A phenylalanine on a beta strand of the target, the bacterial cell division protein ZapE, was the landmark of this site: all three CDR loops of the starting nanobody touched it. Every structure and outcome described here was a computational prediction, and none was checked at the bench.

Target sequence: MGNAGRWRWCDLPVPRAVGGIARLSFDELCVAARGAADYLALAQHFHTLFIDNIPRLRTDKRNEAVRFVTLIDALYEHKVKLVASADGEPDALYPAGDGAFEFERTVSRLMEMRAQHYLALPHLGRSD

Starting nanobody: EVQLVESGGGLVQAGGSLRLSCVASGIIVGDTVIAWYRQPPGNERDWVATIYGGSIRYADSVKGRFTVSRDNAKNTLYLQMNSLEPEDTATYYCWDFFNDIWGQGTLVTVSS

In silico complex, binder last:
Amino acid sequence: MGNAGRWRWCDLPVPRAVGGIARLSFDELCVAARGAADYLALAQHFHTLFIDNIPRLRTDKRNEAVRFVTLIDALYEHKVKLVASADGEPDALYPAGDGAFEFERTVSRLMEMRAQHYLALPHLGRSD
Amino acid sequence: EVQLVESGGGLVQAGGSLRLSCVASGIIVGDTVIAWYRQPPGNERDWVATIYGGSIRYADSVKGRFTVSRDNAKNTLYLQMNSLEPEDTATYYCWDFFNDIWGQGTLVTVSS
Repeated sequence: MGNAGRWRWCDLPVPRAVGGIARLSFDELCVAARGAADYLALAQHFHTLFIDNIPRLRTDKRNEAVRFVTLIDALYEHKVKLVASADGEPDALYPAGDGAFEFERTVSRLMEMRAQHYLALPHLGRSD
Repeated sequence: EVQLVESGGGLVQAGGSLRLSCVASGIIVGDTVIAWYRQPPGNERDWVATIYGGSIRYADSVKGRFTVSRDNAKNTLYLQMNSLEPEDTATYYCWDFFNDIWGQGTLVTVSS
């Protein structure tokens, strides 16, 4: 007898939000044990996301880097506007370590997310 | 130091109009997320509207009646309230989302 079709709701706390805008820290998003479902929920509900304190990730921070890649993929696919504070430009955030070459796609997406054509796109959120 | 000062509240008859101001110092209003909230007597604060850059969102209860605008030269936000109803009676606050700073509020009373 399986438990198919029943999902436990896995809430990502969003400590500050208003009018479709949310603010979270890198620690809340990527140091904590989060998954793609959390990032999809954020991307579907919020049209703009503030991310505080994105660090330069050292080589021993692969898990955090993978979560950050997954987060940015979800935001980009839903045309979420990103406003971030970070310890460097996108290409400095994970320059070496396992998966650093694959991180270059995330760098490219971050650069595009700054561009006027991206900022002009409508948010591809939940149909409410 | 970030400060927000609301003004323009007062007594107005139902169907009337009123414009509120939120003057900011210590921040640039065009660079942050600012929201209008209102607190009816004896109730919790309710979200009214949010502005960030060129993006403005409104609560369903005020859509079509209230308009937010910004004057960057005066570092001021406005809330234009038209077709006022007695249910709009509240203390109106502006709020800096990023810094978590509230103004002191300005009272709006709508009489029938």

Numbering runs sequentially along each chain, with no antibody scheme. That landmark, Phe50, formed a hydrophobic surface with the target's Val18 and Ile21, bordered by its Arg16, Arg23 and His47. Every replacement was in the nanobody, and each mutant was built on the current lead, the best design up to that point.

### Mutant 1: Phe98 to Leu

In CDR3, Phe98 lay against target Arg23 and Phe50, with backbone hydrogen bonds to Arg16 and Arg23. The Leu variant was predicted to bind more strongly and became the current lead.

Leu98 kept everything except the Arg16 bond, although the binder's Trp47, Trp95 and Phe97 each lost some packing. A smaller hydrophobic side chain apparently sufficed, but the contacts did not explain the gain.

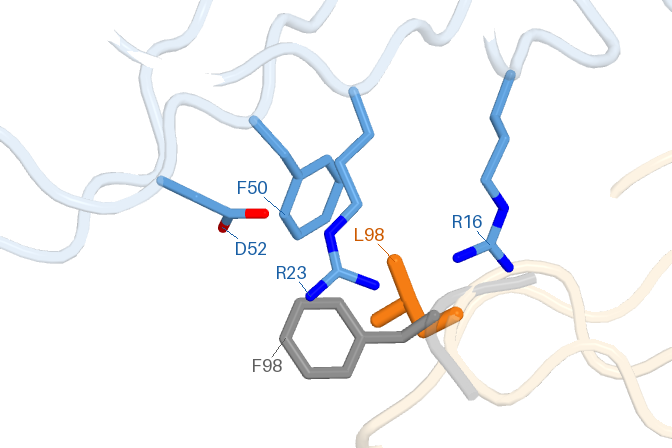
Phe98 to Leu, with the old side chain gray, the new one orange, and target Arg16, Arg23, Phe50 and Asp52 blue. The close-ups each come from a single predicted structure, whose polar contacts are dashed; the description keeps to bonds found in a majority of the models.

### Mutant 2: Phe97 to His

Neighboring Phe97 covered target Arg16, Ala17, Val18 and Arg23, with a backbone hydrogen bond to Arg16. There was reason to expect far weaker binding with His, and it was dropped.

No reliable bound arrangement emerged. The smaller, more polar ring was probably a poor match for the nonpolar surface along this strand.

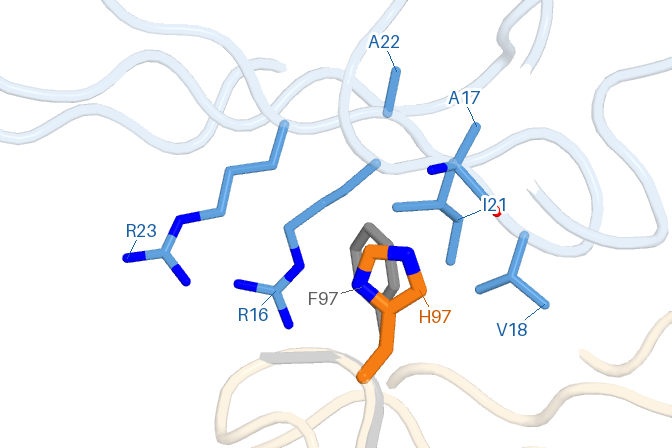
Phe97 to His, laid onto the earlier design's pose, beside target Arg16, Ala17, Val18 and Arg23.

### Mutant 3: Trp95 to Ile, Leu98 to Phe

Trp95 in CDR3 touched target Val18, while Leu98 met Arg23 and Phe50. With both replaced, the nanobody was predicted to bind far more loosely, so the current lead stayed.

The complex was too uncertain to read, and neither replacement could be singled out.

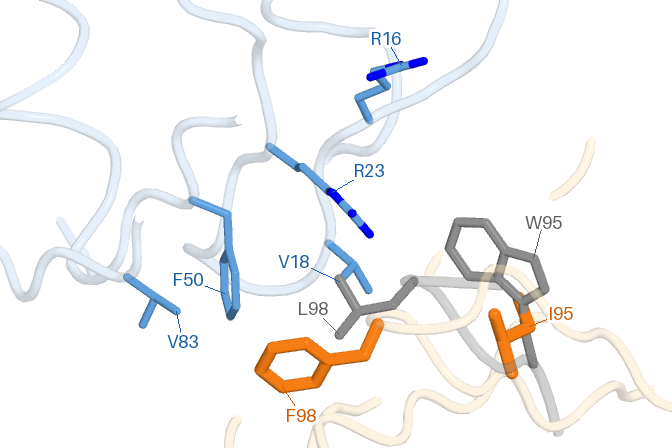
Trp95 to Ile and Leu98 to Phe, near target Val18, Arg23 and Phe50.

### Mutant 4: Gly53 to Arg, Gly54 to Asp

Neither CDR2 glycine had a steady partner on the target. Predicted affinity went up, and both replacements were carried forward.

Arg53 and Asp54 made no lasting target contact either. Replacing flexible glycines might have steadied the loop, but the interface offered no direct explanation.

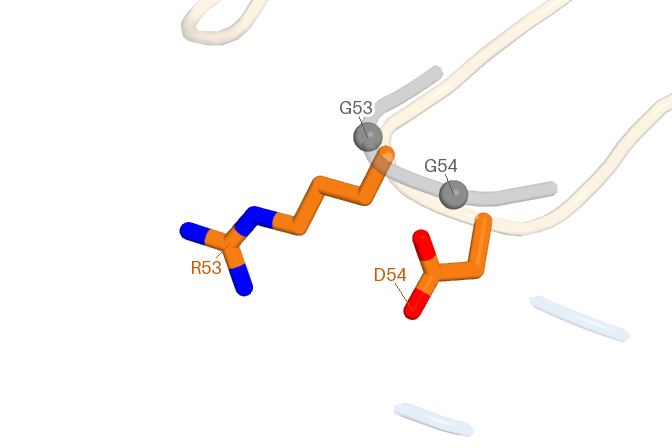
Gly53 to Arg and Gly54 to Asp, with no target residue near enough to draw.

### Mutant 5: Arg53 to Ser, Leu98 to Arg

Arg53 had no regular partner, while Leu98 now rested on target Phe50 and kept its backbone bond to Arg23. The computed effect on binding was strongly unfavorable, and the pair was discarded.

Arg98 retained those contacts and added a backbone bond to target Arg16, and the binder's Trp95 and Phe97 gained packing. A positive charge near two target arginines may have outweighed all this, though Ser53 could also have contributed.

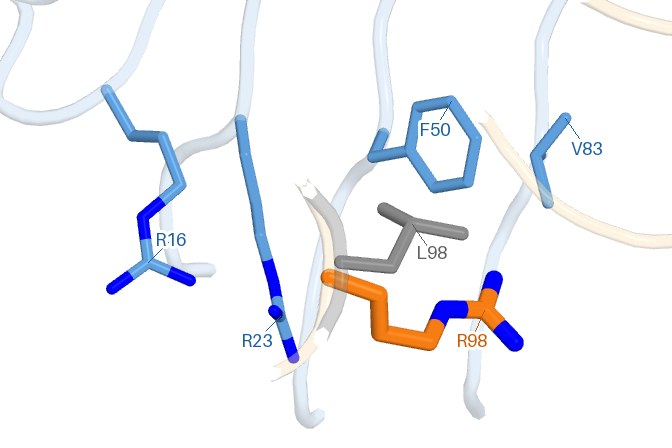
Leu98 to Arg, among target Arg16, Arg23, Phe50 and Val83.

### Mutant 6: Leu98 to Phe

This reversion replaced only the leucine that met target Phe50 and Arg23. In the model it appeared to impair binding, so Leu stayed.

Phe98 packed against both residues but lacked the backbone bond to Arg23. The result agreed with mutant 1, and perhaps the larger ring sat less comfortably in this background.

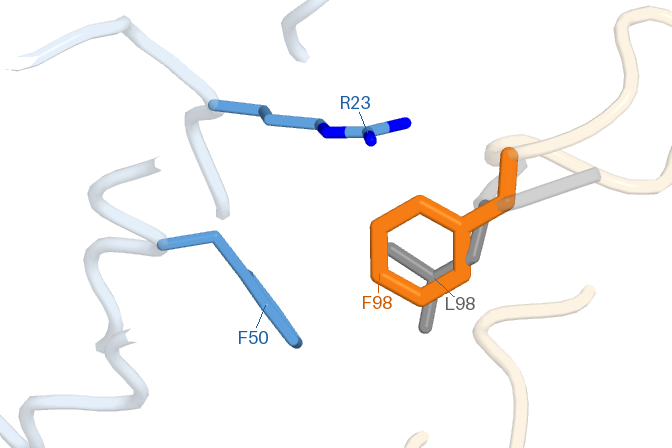
Leu98 to Phe, against target Arg23 and Phe50.

### Mutant 7: Phe97 to Tyr, Leu98 to Gly

Phe97 lay along target Arg16 through Val18 and Arg23, with Leu98 on Phe50. This variant's predicted binding was far weaker than the current lead's, and it was set aside.

It could not be placed with confidence. Burying a hydroxyl, removing a hydrophobic side chain and loosening the backbone were all plausible costs.

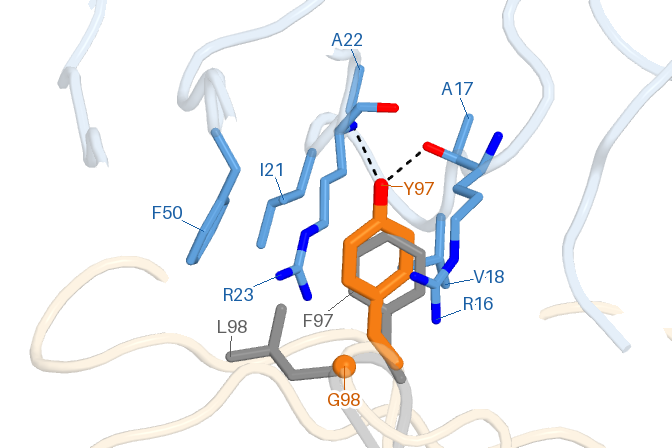
Phe97 to Tyr and Leu98 to Gly, near target Arg16, Val18, Arg23 and Phe50.

### Mutant 8: Tyr52 to Arg, Ser55 to Gly

In CDR2, Tyr52 sat on target Ile21, Thr48 and Phe50, while Ser55 only grazed His47. The modeling gave reason to expect much weaker binding, and neither replacement was kept.

No dependable complex resulted. Arginine probably suited that largely nonpolar patch poorly, and glycine may have made the loop floppier.

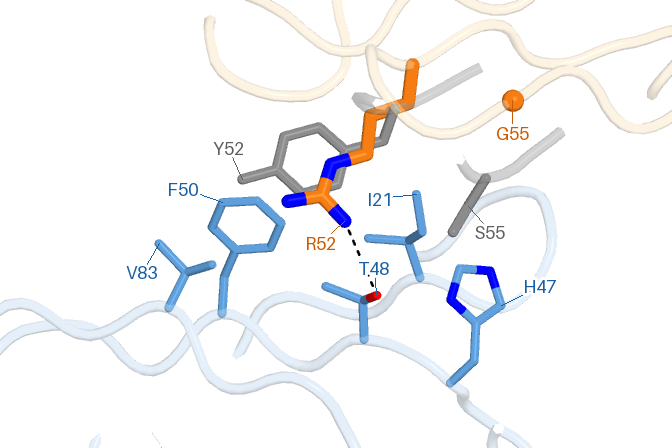
Tyr52 to Arg and Ser55 to Gly, by target Ile21, His47, Thr48 and Phe50.

### Mutant 9: Tyr52 to Lys, Ser55 to Glu

The same ring over target Ile21, Thr48 and Phe50 was replaced, along with the serine near His47. With Lys and Glu installed, the nanobody was predicted to hold on far more loosely, leaving the current lead unchanged.

The geometry was again unresolved. Charge on the hydrophobic patch was a likely problem, though Glu55 was never tried alone.

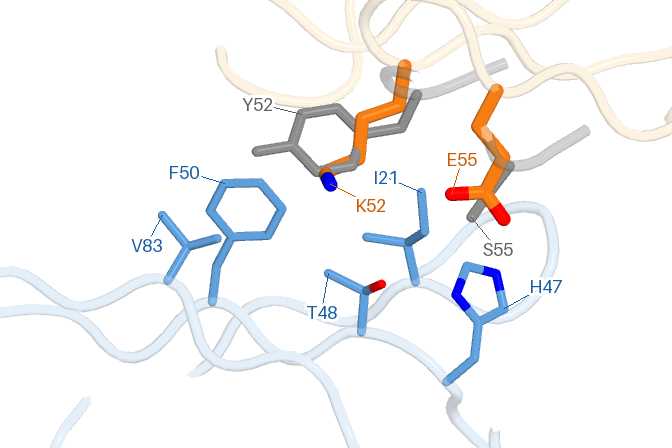
Tyr52 to Lys and Ser55 to Glu, by target Ile21, His47, Thr48 and Phe50.

### Mutant 10: Arg57 to Tyr, Leu98 to Asp

Arg57 in CDR2 leaned on target His47, and Leu98 on Phe50. Computed affinity fell sharply, and the mutant was dropped.

There was no trustworthy structure to inspect. Stripping water from a carboxylate beside target Phe50 could have been costly, as could losing the binder's arginine.

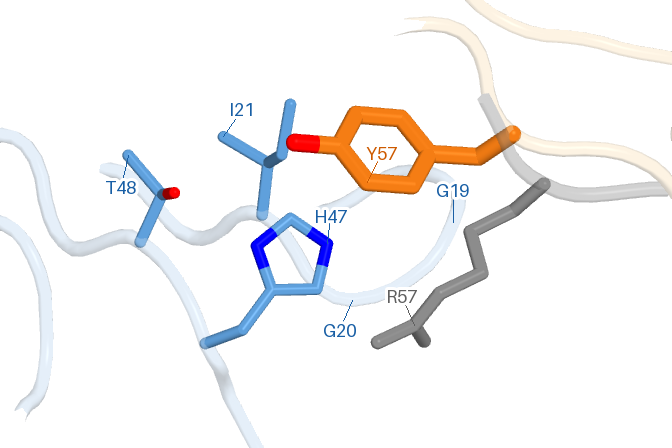
Arg57 to Tyr, near target Gly19, Ile21, His47 and Thr48.

### Mutant 11: Phe97 to Trp, Leu98 to Asn

Besides their packing, Phe97 and Leu98 made backbone bonds to target Arg16 and Arg23, respectively. The predicted effect on binding was unfavorable, so both original residues stayed.

Trp97 spread farther, onto target Ile21, Ala22 and Phe50, but Asn98 merely brushed Arg23 and Phe50. Both backbone bonds vanished, and binder Trp95 left target Val18. The broader ring apparently did not make up for those losses.

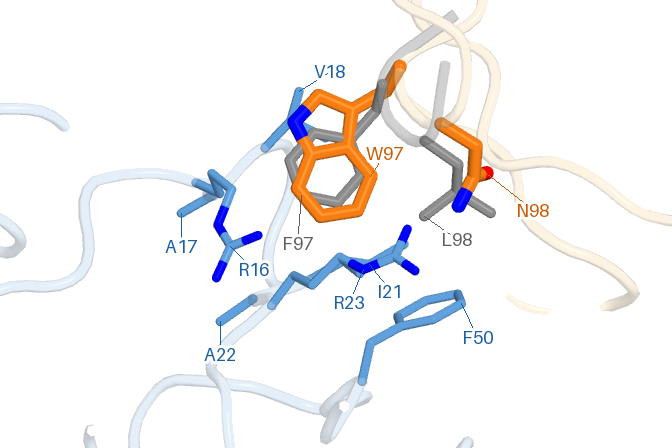
Phe97 to Trp and Leu98 to Asn, with target Arg16, Val18, Ile21, Arg23 and Phe50.

### Mutant 12: Arg57 to Leu, Leu98 to Phe

Arg57 touched target His47, while Leu98 engaged Phe50 and Arg23. As modeled, the pair appeared to impair binding severely and was rejected.

Leu57 touched target Gly19 instead, and binder Tyr52 lost target Ile21 and Thr48. Phe98 met Phe50, with backbone bonds to Arg16 and Arg23. Because Phe98 alone had cost less on this same lead, Arg57 probably helped seat CDR2.

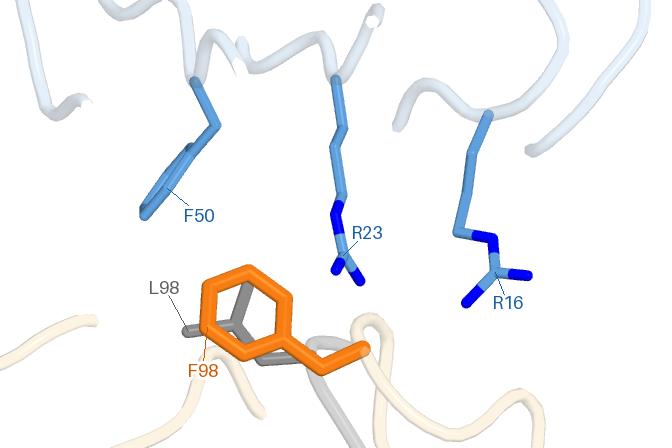
Leu98 to Phe, beside target Arg16, Arg23 and Phe50.

### Mutant 13: Tyr52 to Leu, Leu98 to Asp

Both old residues pressed on target Phe50, with Tyr52 also reaching Ile21 and Thr48. Binding of this variant was predicted to be far weaker, and the current lead held.

No convincing binding mode appeared. Removing a ring from one side of target Phe50 while putting a charge on the other likely spoiled the hydrophobic fit.

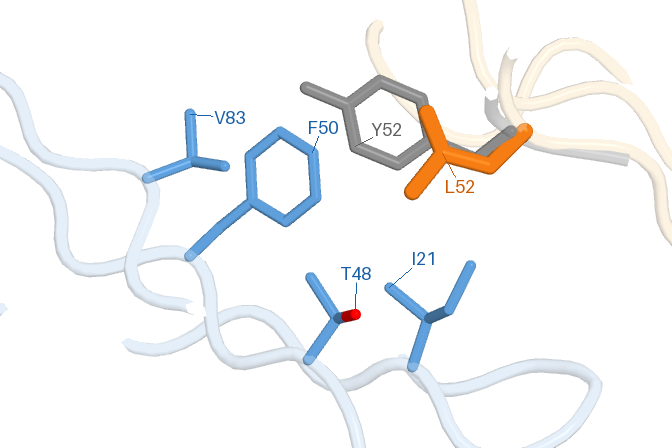
Tyr52 to Leu, facing target Ile21, Thr48, Phe50 and Val83.

### Mutant 14: Leu98 to Thr

Leu98, packed on target Phe50 and bonded to Arg23, was replaced alone. Threonine was expected to weaken binding and was not kept.

Thr98 made backbone bonds to target Arg16 and Arg23 but no longer packed against Phe50. The added bond apparently could not compensate for a shorter, more polar side chain.

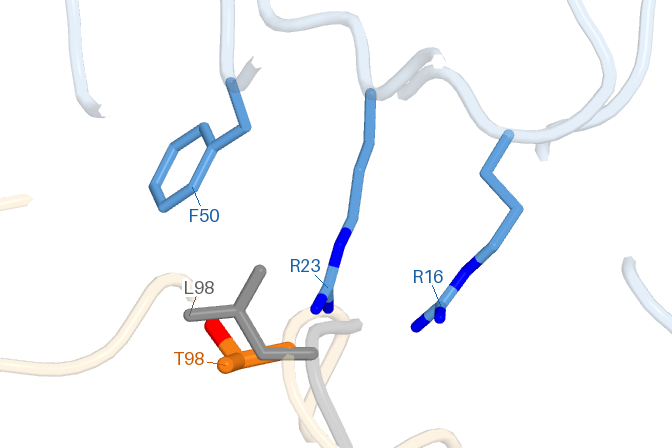
Leu98 to Thr, near target Arg16, Arg23 and Phe50.

### Mutant 15: Tyr52 to Phe, Ser55 to Tyr

Tyr52 covered target Ile21, Thr48 and Phe50, whereas Ser55 scarcely reached His47. With both replacements, the nanobody was predicted to bind more tightly and became the current lead.

Phe52 kept those partners and added target Val83. Tyr55 packed against target His47 and Lys81 and hydrogen-bonded to the backbone of Leu119, although binder Phe97 lost its bond to target Arg16. The wider CDR2 footprint probably explained the gain, but the credit belonged to the pair.

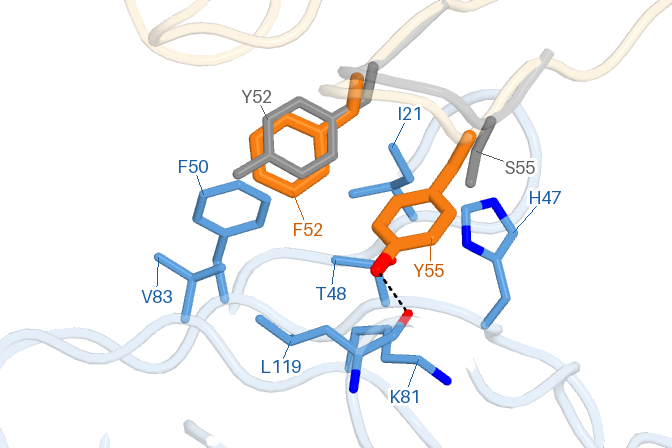
Tyr52 to Phe and Ser55 to Tyr, with target His47, Phe50, Lys81, Val83 and Leu119.

### Mutant 16: Trp95 to Ile, Leu98 to Phe

The pair from mutant 3 returned, with Trp95 still on target Val18 and Leu98 on Arg23 and Phe50. Predicted affinity rose, and this became the current lead.

Ile95 had no stable target contact. Phe98 lost the backbone bond but nestled among target Arg16, Ile21, Arg23 and Phe50, while binder Phe97 withdrew from both arginines. Only CDR2 differed from mutant 3, so its remodeling presumably let CDR3 settle differently.

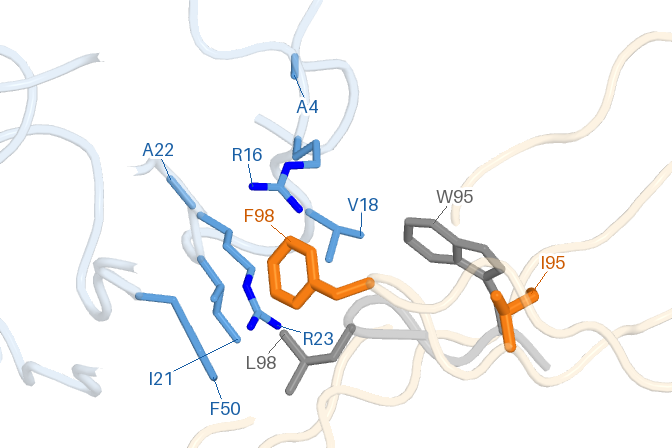
Trp95 to Ile and Leu98 to Phe, among target Arg16, Val18, Ile21, Arg23 and Phe50.

### Mutant 17: Arg53 to Asp, Phe98 to Trp

Arg53 now skimmed target Val83 and Leu119, and Phe98 sat among Arg16, Ile21, Arg23 and Phe50. The computed effect on binding was strongly unfavorable, and neither replacement was retained.

The placement was uncertain. Tryptophan may have been too bulky, or the charge reversal beside binder Asp54 may have disturbed CDR2.

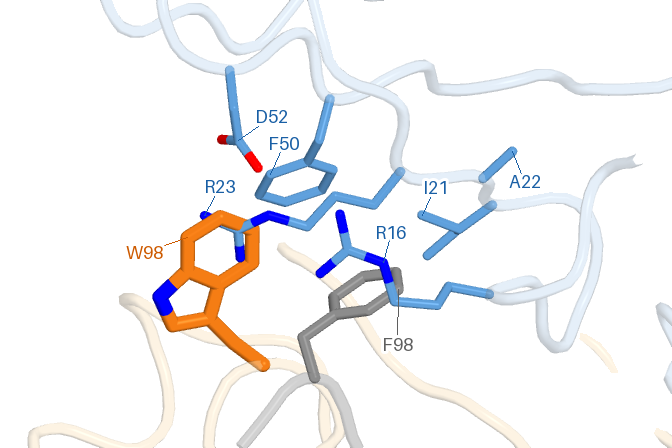
Phe98 to Trp, laid onto the earlier design's pose, beside target Arg16, Ile21, Arg23 and Phe50.

### The final design and what the predictions favored

Mutant 16 was the best overall, with a confidently modeled interface and far stronger predicted binding than the start. It carried Tyr52 to Phe, Gly53 to Arg, Gly54 to Asp, Ser55 to Tyr and Trp95 to Ile, with position 98 back at its original Phe.

Final sequence: EVQLVESGGGLVQAGGSLRLSCVASGIIVGDTVIAWYRQPPGNERDWVATIFRDYIRYADSVKGRFTVSRDNAKNTLYLQMNSLEPEDTATYYCIDFFNDIWGQGTLVTVSS

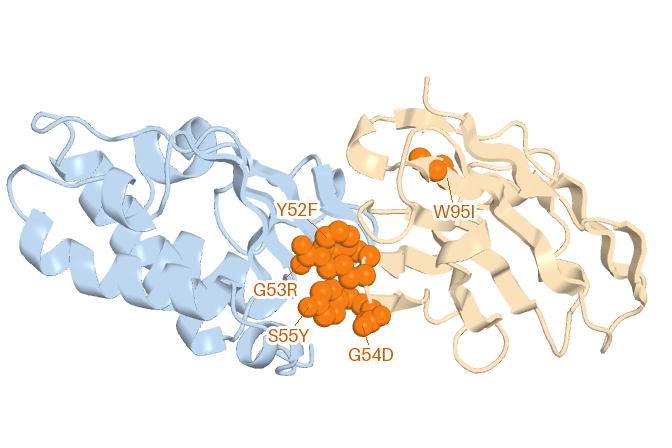
The whole final complex, with the target pale blue, the binder pale orange and side chains that differ from the start as orange spheres.

The predictions favored uncharged, hydrophobic cover for the target's strands. Binder Val33, Phe52 and Phe98 surrounded target Ile21 and Phe50, while binder Phe97 and framework Tyr37 and Trp47 covered target Val18. Position 52 did best with an aromatic ring, 97 with Phe, and 98 with Leu or Phe depending on the surrounding sequence. At the polar rim, the favored arrangement had binder Arg57 against target Gly19 and His47, and binder Tyr55 reaching target Lys81 and the Leu119 backbone.

The models argued against His at 97 and small or polar residues at 98. Charges at 52 or 98 and loss of Arg57 also fared badly, though always alongside another replacement. Extra contacts did not guarantee better predicted binding, and a pair rejected in one background was favored once the neighboring loop had changed.